# A minibinder against ferrous iron transport protein A

The target was ferrous iron transport protein A from Peptococcus. Its binding site combined an exposed β-strand edge, the neighbouring strands and an adjoining helical surface.

Target sequence: MSFLQGTAEDAIDATSTVNQVGMRVPLMQVQRGETVRVVKIGGRDATRRHLTELGFVPDAAVTVVTESNGNLICEVKGVRIGLDTELAKRITVIV

Starting 84-residue minibinder: GIKSLEIKIEKDKSGDGYRILLIFEDENGDEYRAVAIESKRKLKKKKRFRIFDVYDKNNKEILVILAKDLKEVEKFFDEFLKQQ

Computed backbone of the complex, before any changes:
Amino acid sequence: MSFLQGTAEDAIDATSTVNQVGMRVPLMQVQRGETVRVVKIGGRDATRRHLTELGFVPDAAVTVVTESNGNLICEVKGVRIGLDTELAKRITVIV
Amino acid sequence: GIKSLEIKIEKDKSGDGYRILLIFEDENGDEYRAVAIESKRKLKKKKRFRIFDVYDKNNKEILVILAKDLKEVEKFFDEFLKQQ
């Protein structure tokens, strides 16, 4: 089952998609240059607390600045933050 | 790239903890510092993510790294330098 198709039907229903049905993906799958919104952070409490302290809270805007070998540099609240693949997998965003 | 790296652990004067301090020198001789604050009890903990705030020579914060070990901090900083 695929929810990553990006078809003409998606364009027709854009208003409904924005308000009710977003694509929920891990941050690691977001393309360079894209800005997305945080849905939730998975994982253990200590690591989740660190991510929350850095600004990864529900509805926060996150921009992926670069991606290299599974490592992300992203921007949250004007601060550049380096995250490895393990951490980027834990951050669910809506596109 | 990174030309040299020095690691220091020192008592944090602004609090009751310790500073894990990485001092980087790039190929132009410019100095950067990555700093994590940790309690004495947790200073020796392994495989725990810590927040490293990275500052340039003018004490401007330029990057934050969430890393489990010092090699990861070095790796992310090297990648950051390539992006400048």

All structures and binding outcomes below came from computed models of the complex, and none was measured.

In the starting model, binder Val64 and Leu66 formed backbone hydrogen bonds with target Arg80 and Gly82, pairing the binder's fifth strand with the target's edge. Binder Phe49 and Ile51 met the target's helices, while the binder's own helix lay against its strands. Every mutation was made in the binder, on the best design so far.

## 1. Phe76Leu

Carrying Phe76Leu, the binder was predicted to attach more firmly, and the mutation was kept. From the binder's helix, phenylalanine had touched target Asn71, Gly82, Leu83 and Asp84. Leucine retained all but Asp84, suggesting that a smaller hydrophobic side chain fitted more comfortably against the strands.

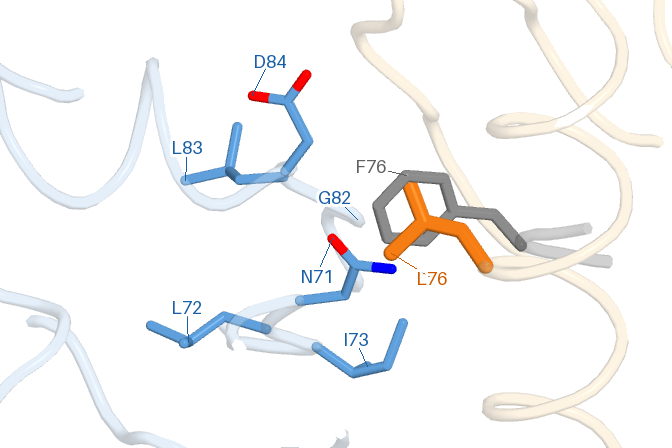
Phe76Leu, with the old side chain gray, the new one orange and target residues, including Asn71, Gly82, Leu83 and Asp84, blue. These views use one predicted model apiece and draw its polar contacts as dashes; a bond that most other predictions lack is treated as absent in the text.

## 2. Val64Thr

With Val64Thr, the binder ranked below the best design so far in predicted binding, so valine stayed. Threonine preserved the backbone bonds to target Arg80 and Gly82 but lost valine's packing against Leu54 and Val79. The two side chains have similar shapes, so the likely cost was a hydroxyl facing a nonpolar patch.

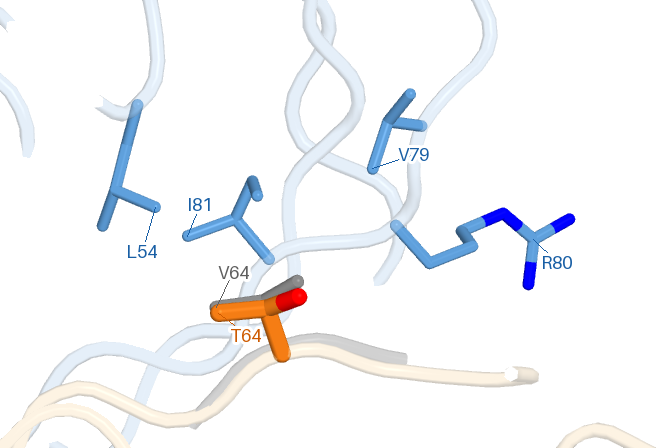
Val64Thr beside target Leu54, Val79, Arg80 and Ile81.

## 3. Phe49Tyr

With Phe49Tyr, the modelled binder gripped the target far better, and the mutation was carried forward. This loop residue already rested against target Asp84, Glu86 and Leu87. Tyrosine kept those contacts, reached Thr47, and added hydrogen bonds to Asp84 and Glu86 and a backbone hydrogen bond to His50. Its hydroxyl probably suited the acidic pair while its ring preserved the packing.

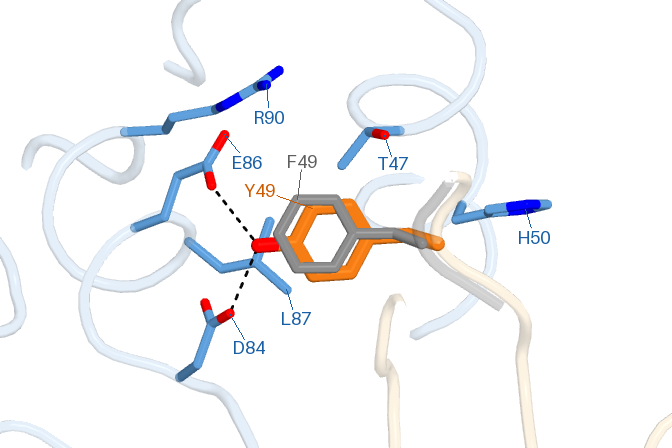
Phe49Tyr among target Thr47, His50, Asp84, Glu86 and Leu87.

## 4. Arg48Trp

The Arg48Trp variant was predicted to bind worse and was dropped. Arginine, in a binder loop, had made no consistent contact with the target. Tryptophan reached target Ala46, but binder Ile51 lost its packing on target Leu54, apparently a poor exchange.

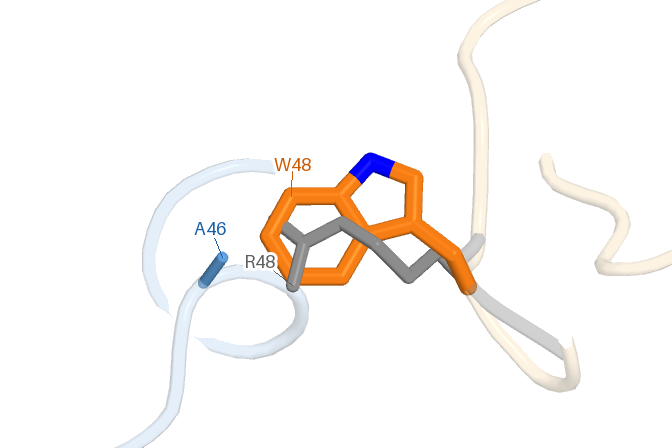
Arg48Trp beside target Ala46.

## 5. Glu79Trp

Carrying Glu79Trp, the binder was expected to attach less firmly, and the mutation was discarded. On the binder's helix, glutamate had touched only target Ser68, whereas tryptophan also covered Thr66, Glu67, Asn71, Leu72 and Ile73. Binder Leu76 meanwhile lost contact with target Leu83, so the bulky ring may have disturbed the seating of the helix.

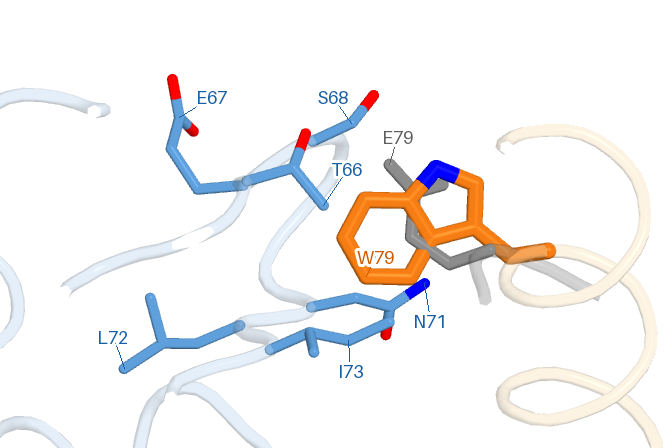
Glu79Trp beside target Thr66 to Ser68 and Asn71 to Ile73.

## 6. Leu76Val

With Leu76Val, predicted binding fell below that of the best design so far, and leucine remained. Valine still touched target Asn71 and Gly82 but no longer Leu83, and binder Tyr49 lost its packing on target Glu86. Valine was probably too short, and its β-branching is also less suited to a helix.

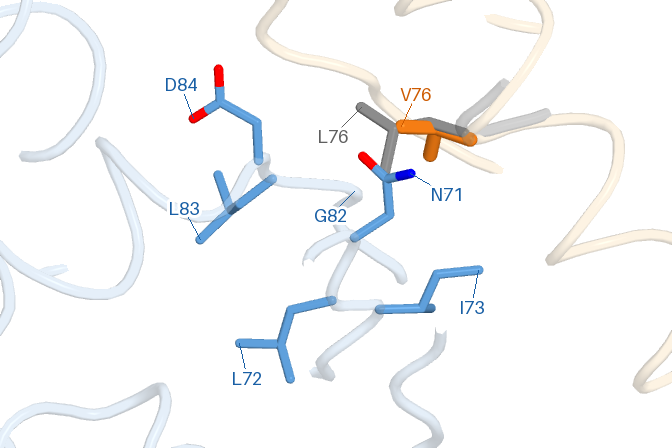
Leu76Val near target Asn71, Gly82 and Leu83.

## 7. Leu63Ile

With Leu63Ile, the modelled grip was about the same, and the mutation was not adopted. Both isomers packed from the binder's fifth strand against target Ile73, Arg80 and Ile81. This surface seemed to accept either branching pattern in a nonpolar side chain of this size.

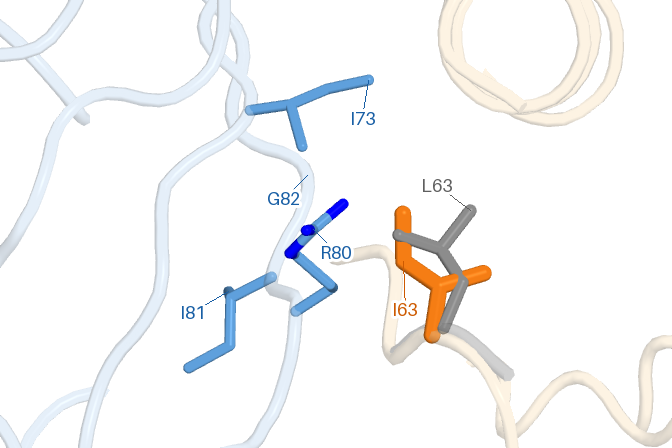
Leu63Ile beside target Ile73, Arg80 and Ile81.

## 8. Gln84Arg

The Gln84Arg variant brought neither gain nor loss in predicted binding and was set aside. Neither side chain at the binder's C-terminus held a steady contact with the target. The backbone hydrogen bond between binder Tyr49 and target His50 disappeared without evident cost.

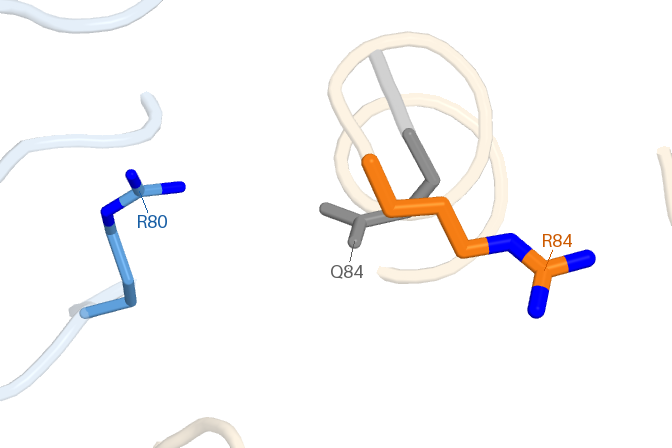
Gln84Arg shown with target Arg80.

## 9. Leu76Phe

Carrying Leu76Phe, a return to the starting residue, the binder was predicted to attach less firmly, so leucine was retained. The ring regained target Asp84, but binder Leu63, Leu66 and Glu79 lost contact with target Ile81, Leu54 and Ser68, respectively. Together with the valine result, this suggested a space in which leucine could reach the target without displacing its neighbours.

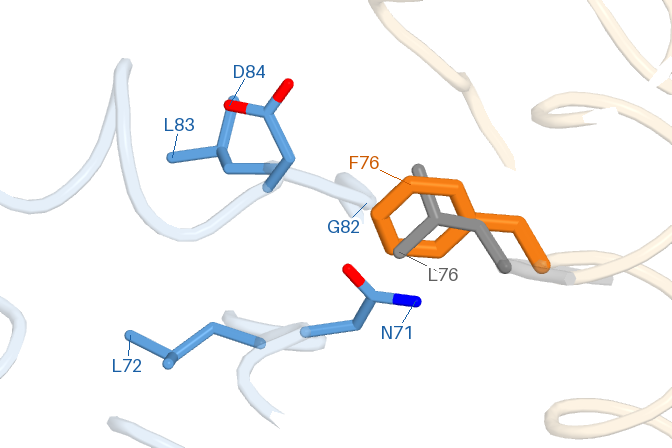
Leu76Phe near target Asn71, Gly82, Leu83 and Asp84.

## 10. Glu72Leu

With Glu72Leu, the binder ranked far below the best design so far in predicted binding, and glutamate stayed. This helix residue had lain against target Asp84 despite their like charges. Removing the charge might have relieved repulsion, yet the variant could not be placed reliably on the target. The contacts did not explain the loss.

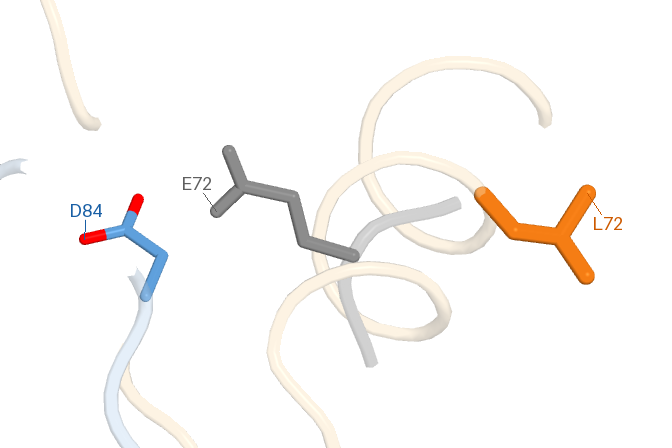
Glu72Leu near target Asp84, with the variant laid onto the earlier design's pose.

## 11. Phe80Asp

With Phe80Asp, the modelled binder gripped far worse, and the mutation was rejected. Phenylalanine, on the binder's helix, had packed against target Arg80, and aspartate formed a salt bridge with the same residue. An ion pair competing with water probably could not replace the broad nonpolar face of the ring.

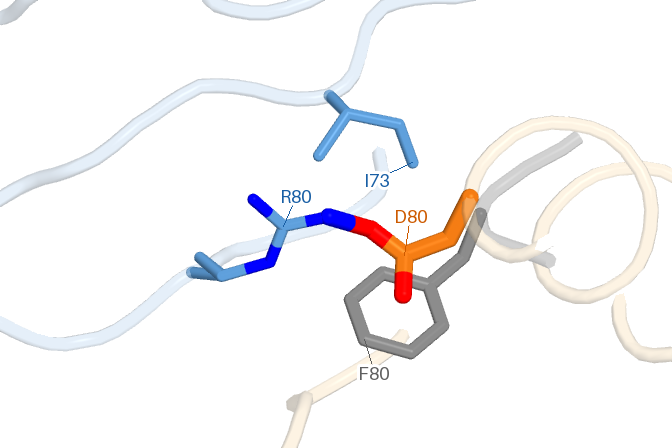
Phe80Asp beside target Ile73 and Arg80.

## 12. Val64Leu

The Val64Leu variant left predicted binding about level and was not kept. Leucine preserved the strand pairing and the contact with target Leu54, and reached Val79, which valine no longer touched at this stage. Binder Glu79 gained packing and a hydrogen bond with target Thr66, while binder Tyr49 lost its packing on target Glu86. These changes may have offset one another.

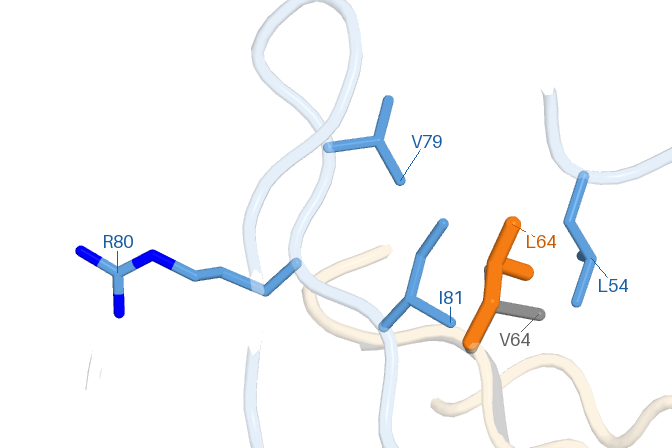
Val64Leu beside target Leu54, Val79, Arg80 and Ile81.

## 13. Glu79Asn

Carrying Glu79Asn, the binder was expected to attach about as firmly, and the mutation went no further. Glutamate had rested on target Ser68, while asparagine only grazed Ser68 and Asn71. The negative charge thus appeared to contribute little here.

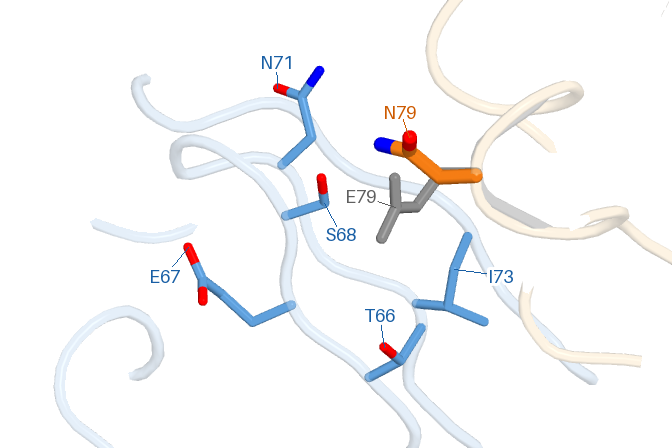
Glu79Asn near target Thr66, Ser68 and Asn71.

## 14. Leu63Gln

With Leu63Gln, predicted binding dropped far below that of the best design so far, so leucine stayed. It had packed against target Ile73, Arg80 and Ile81, whereas glutamine yielded no dependable model of the complex. Since isoleucine had been tolerated, the likely problem was a polar amide on a largely hydrophobic surface.

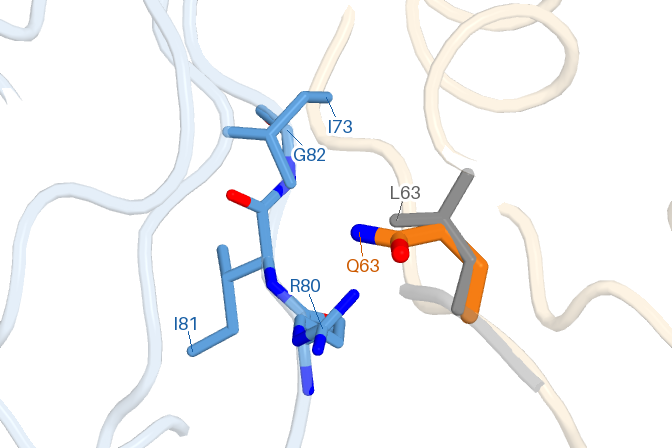
Leu63Gln near target Ile73, Arg80 and Ile81, with the variant superimposed on the earlier design's pose.

## 15. Ile62Asp

With Ile62Asp, the computed grip was far worse, and the mutation was discarded. Isoleucine had only brushed target Arg80, yet with aspartate the binder's placement became uncertain. So slight a contact could hardly explain the result. Aspartate, charged and poorly suited to β-structure, may have unsettled the binder strand that paired with the target.

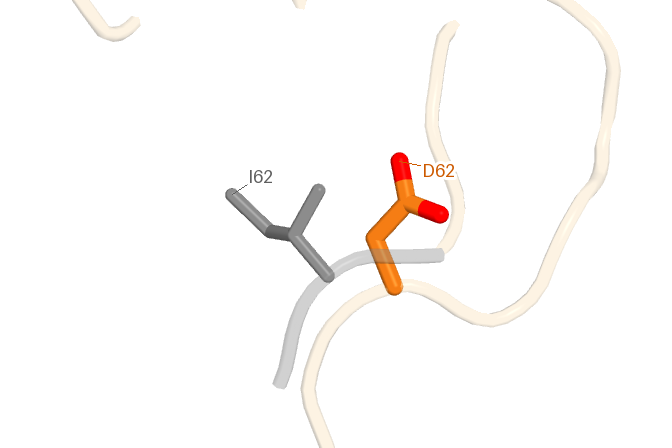
Ile62Asp, with the variant laid onto the earlier design's pose and no target residue close enough to draw.

## 16. Phe80Pro

The Phe80Pro variant was predicted to bind far worse and was dropped. Proline lost the ring's contact with target Arg80 and made no lasting replacement. Binder Gln83 also left target Thr66, although binder Val64 regained target Val79. Lacking a backbone amide hydrogen, proline may have distorted the helix in addition to removing its packing.

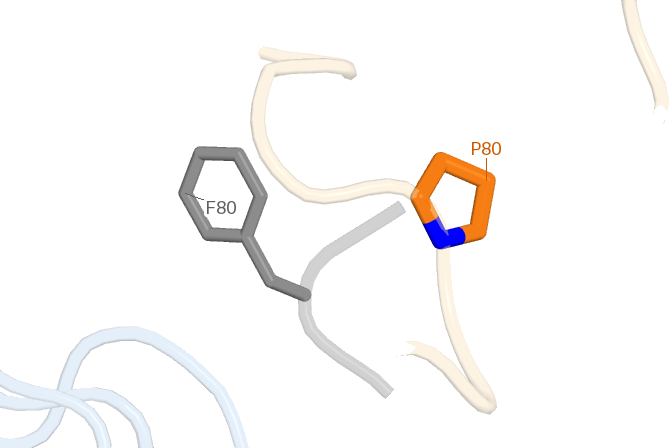
Phe80Pro, with the old binder laid onto the new pose and no target residue near enough to show.

## 17. Glu79Leu

Carrying Glu79Leu, the binder was predicted to attach more firmly, and the mutation was kept. Leucine extended the contact from target Ser68 to Thr66, Glu67, Asn71, Leu72 and Ile73. Tryptophan had reached the same residues, but leucine did so without separating binder Leu76 from target Leu83. A medium-sized nonpolar side chain apparently covered what glutamate and asparagine had left open, without crowding the helix.

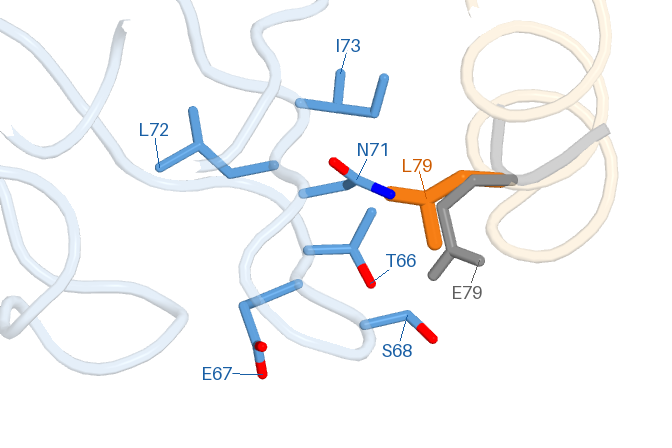
Glu79Leu beside target Thr66 to Ser68 and Asn71 to Ile73.

## 18. Arg50Met

With Arg50Met, the binder ranked below the best design so far in predicted binding, and arginine remained. Neither residue, on the binder's fourth strand, touched the target consistently, so the effect was probably indirect. Target Asp84 gained backbone hydrogen bonds with binder Leu66 and Lys68 and packing with binder Ala67. However, binder Tyr49 lost its hydrogen bonds to target His50 and Asp84, and binder Ile51 parted from target Leu54, losses that may have outweighed the gains.

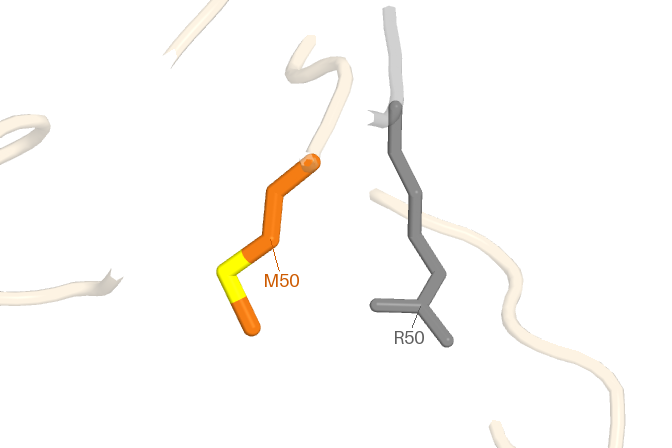
Arg50Met, with no target residue close enough to draw.

## The final design

The best design overall combined Phe49Tyr, Phe76Leu and Glu79Leu. It was predicted to bind far better than the starting design, and its interface was modelled with confidence.

Final sequence: GIKSLEIKIEKDKSGDGYRILLIFEDENGDEYRAVAIESKRKLKKKKRYRIFDVYDKNNKEILVILAKDLKEVEKLFDLFLKQQ

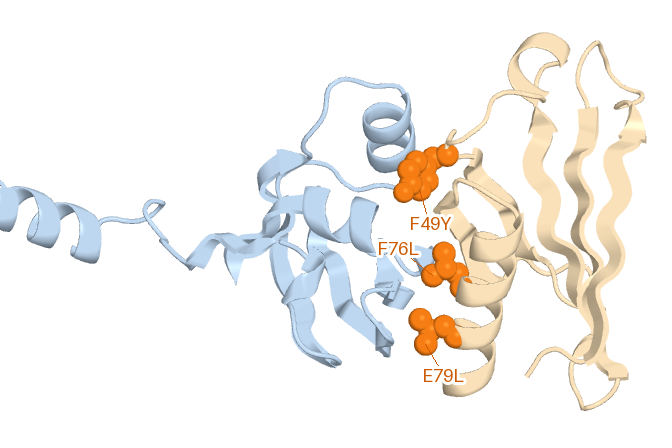
The final complex, with the target pale blue, the binder pale orange and the side chains from Phe49Tyr, Phe76Leu and Glu79Leu as orange spheres.

## What this target wants from a binder

The predictions favored a binder strand paired with target Arg80 and Gly82 and lined with nonpolar side chains: leucine or isoleucine at binder position 63, and valine or leucine at 64. Binder Ile51 and Leu66 packed around target His50 and Leu54, and binder Lys68 formed a salt bridge with target Glu86, though none of these was varied. At binder position 49, tyrosine was strongly favored over phenylalanine, probably for its hydrogen bonds to target Asp84 and Glu86.

Along the binder's helix, the models favored leucine at 76 and 79 and phenylalanine at 80, lying against the target's strands. Fit seemed to matter more than bulk, since phenylalanine or valine at 76 and tryptophan at 79 all weakened predicted binding.

The predictions also argued against polar side chains at binder positions 63 and 64, aspartate or proline at 80, and tryptophan at 48. They favored keeping binder Arg50, Ile62 and Glu72, whose contacts looked negligible or even unfavorable, but for which the one replacement tried in each case lowered predicted binding.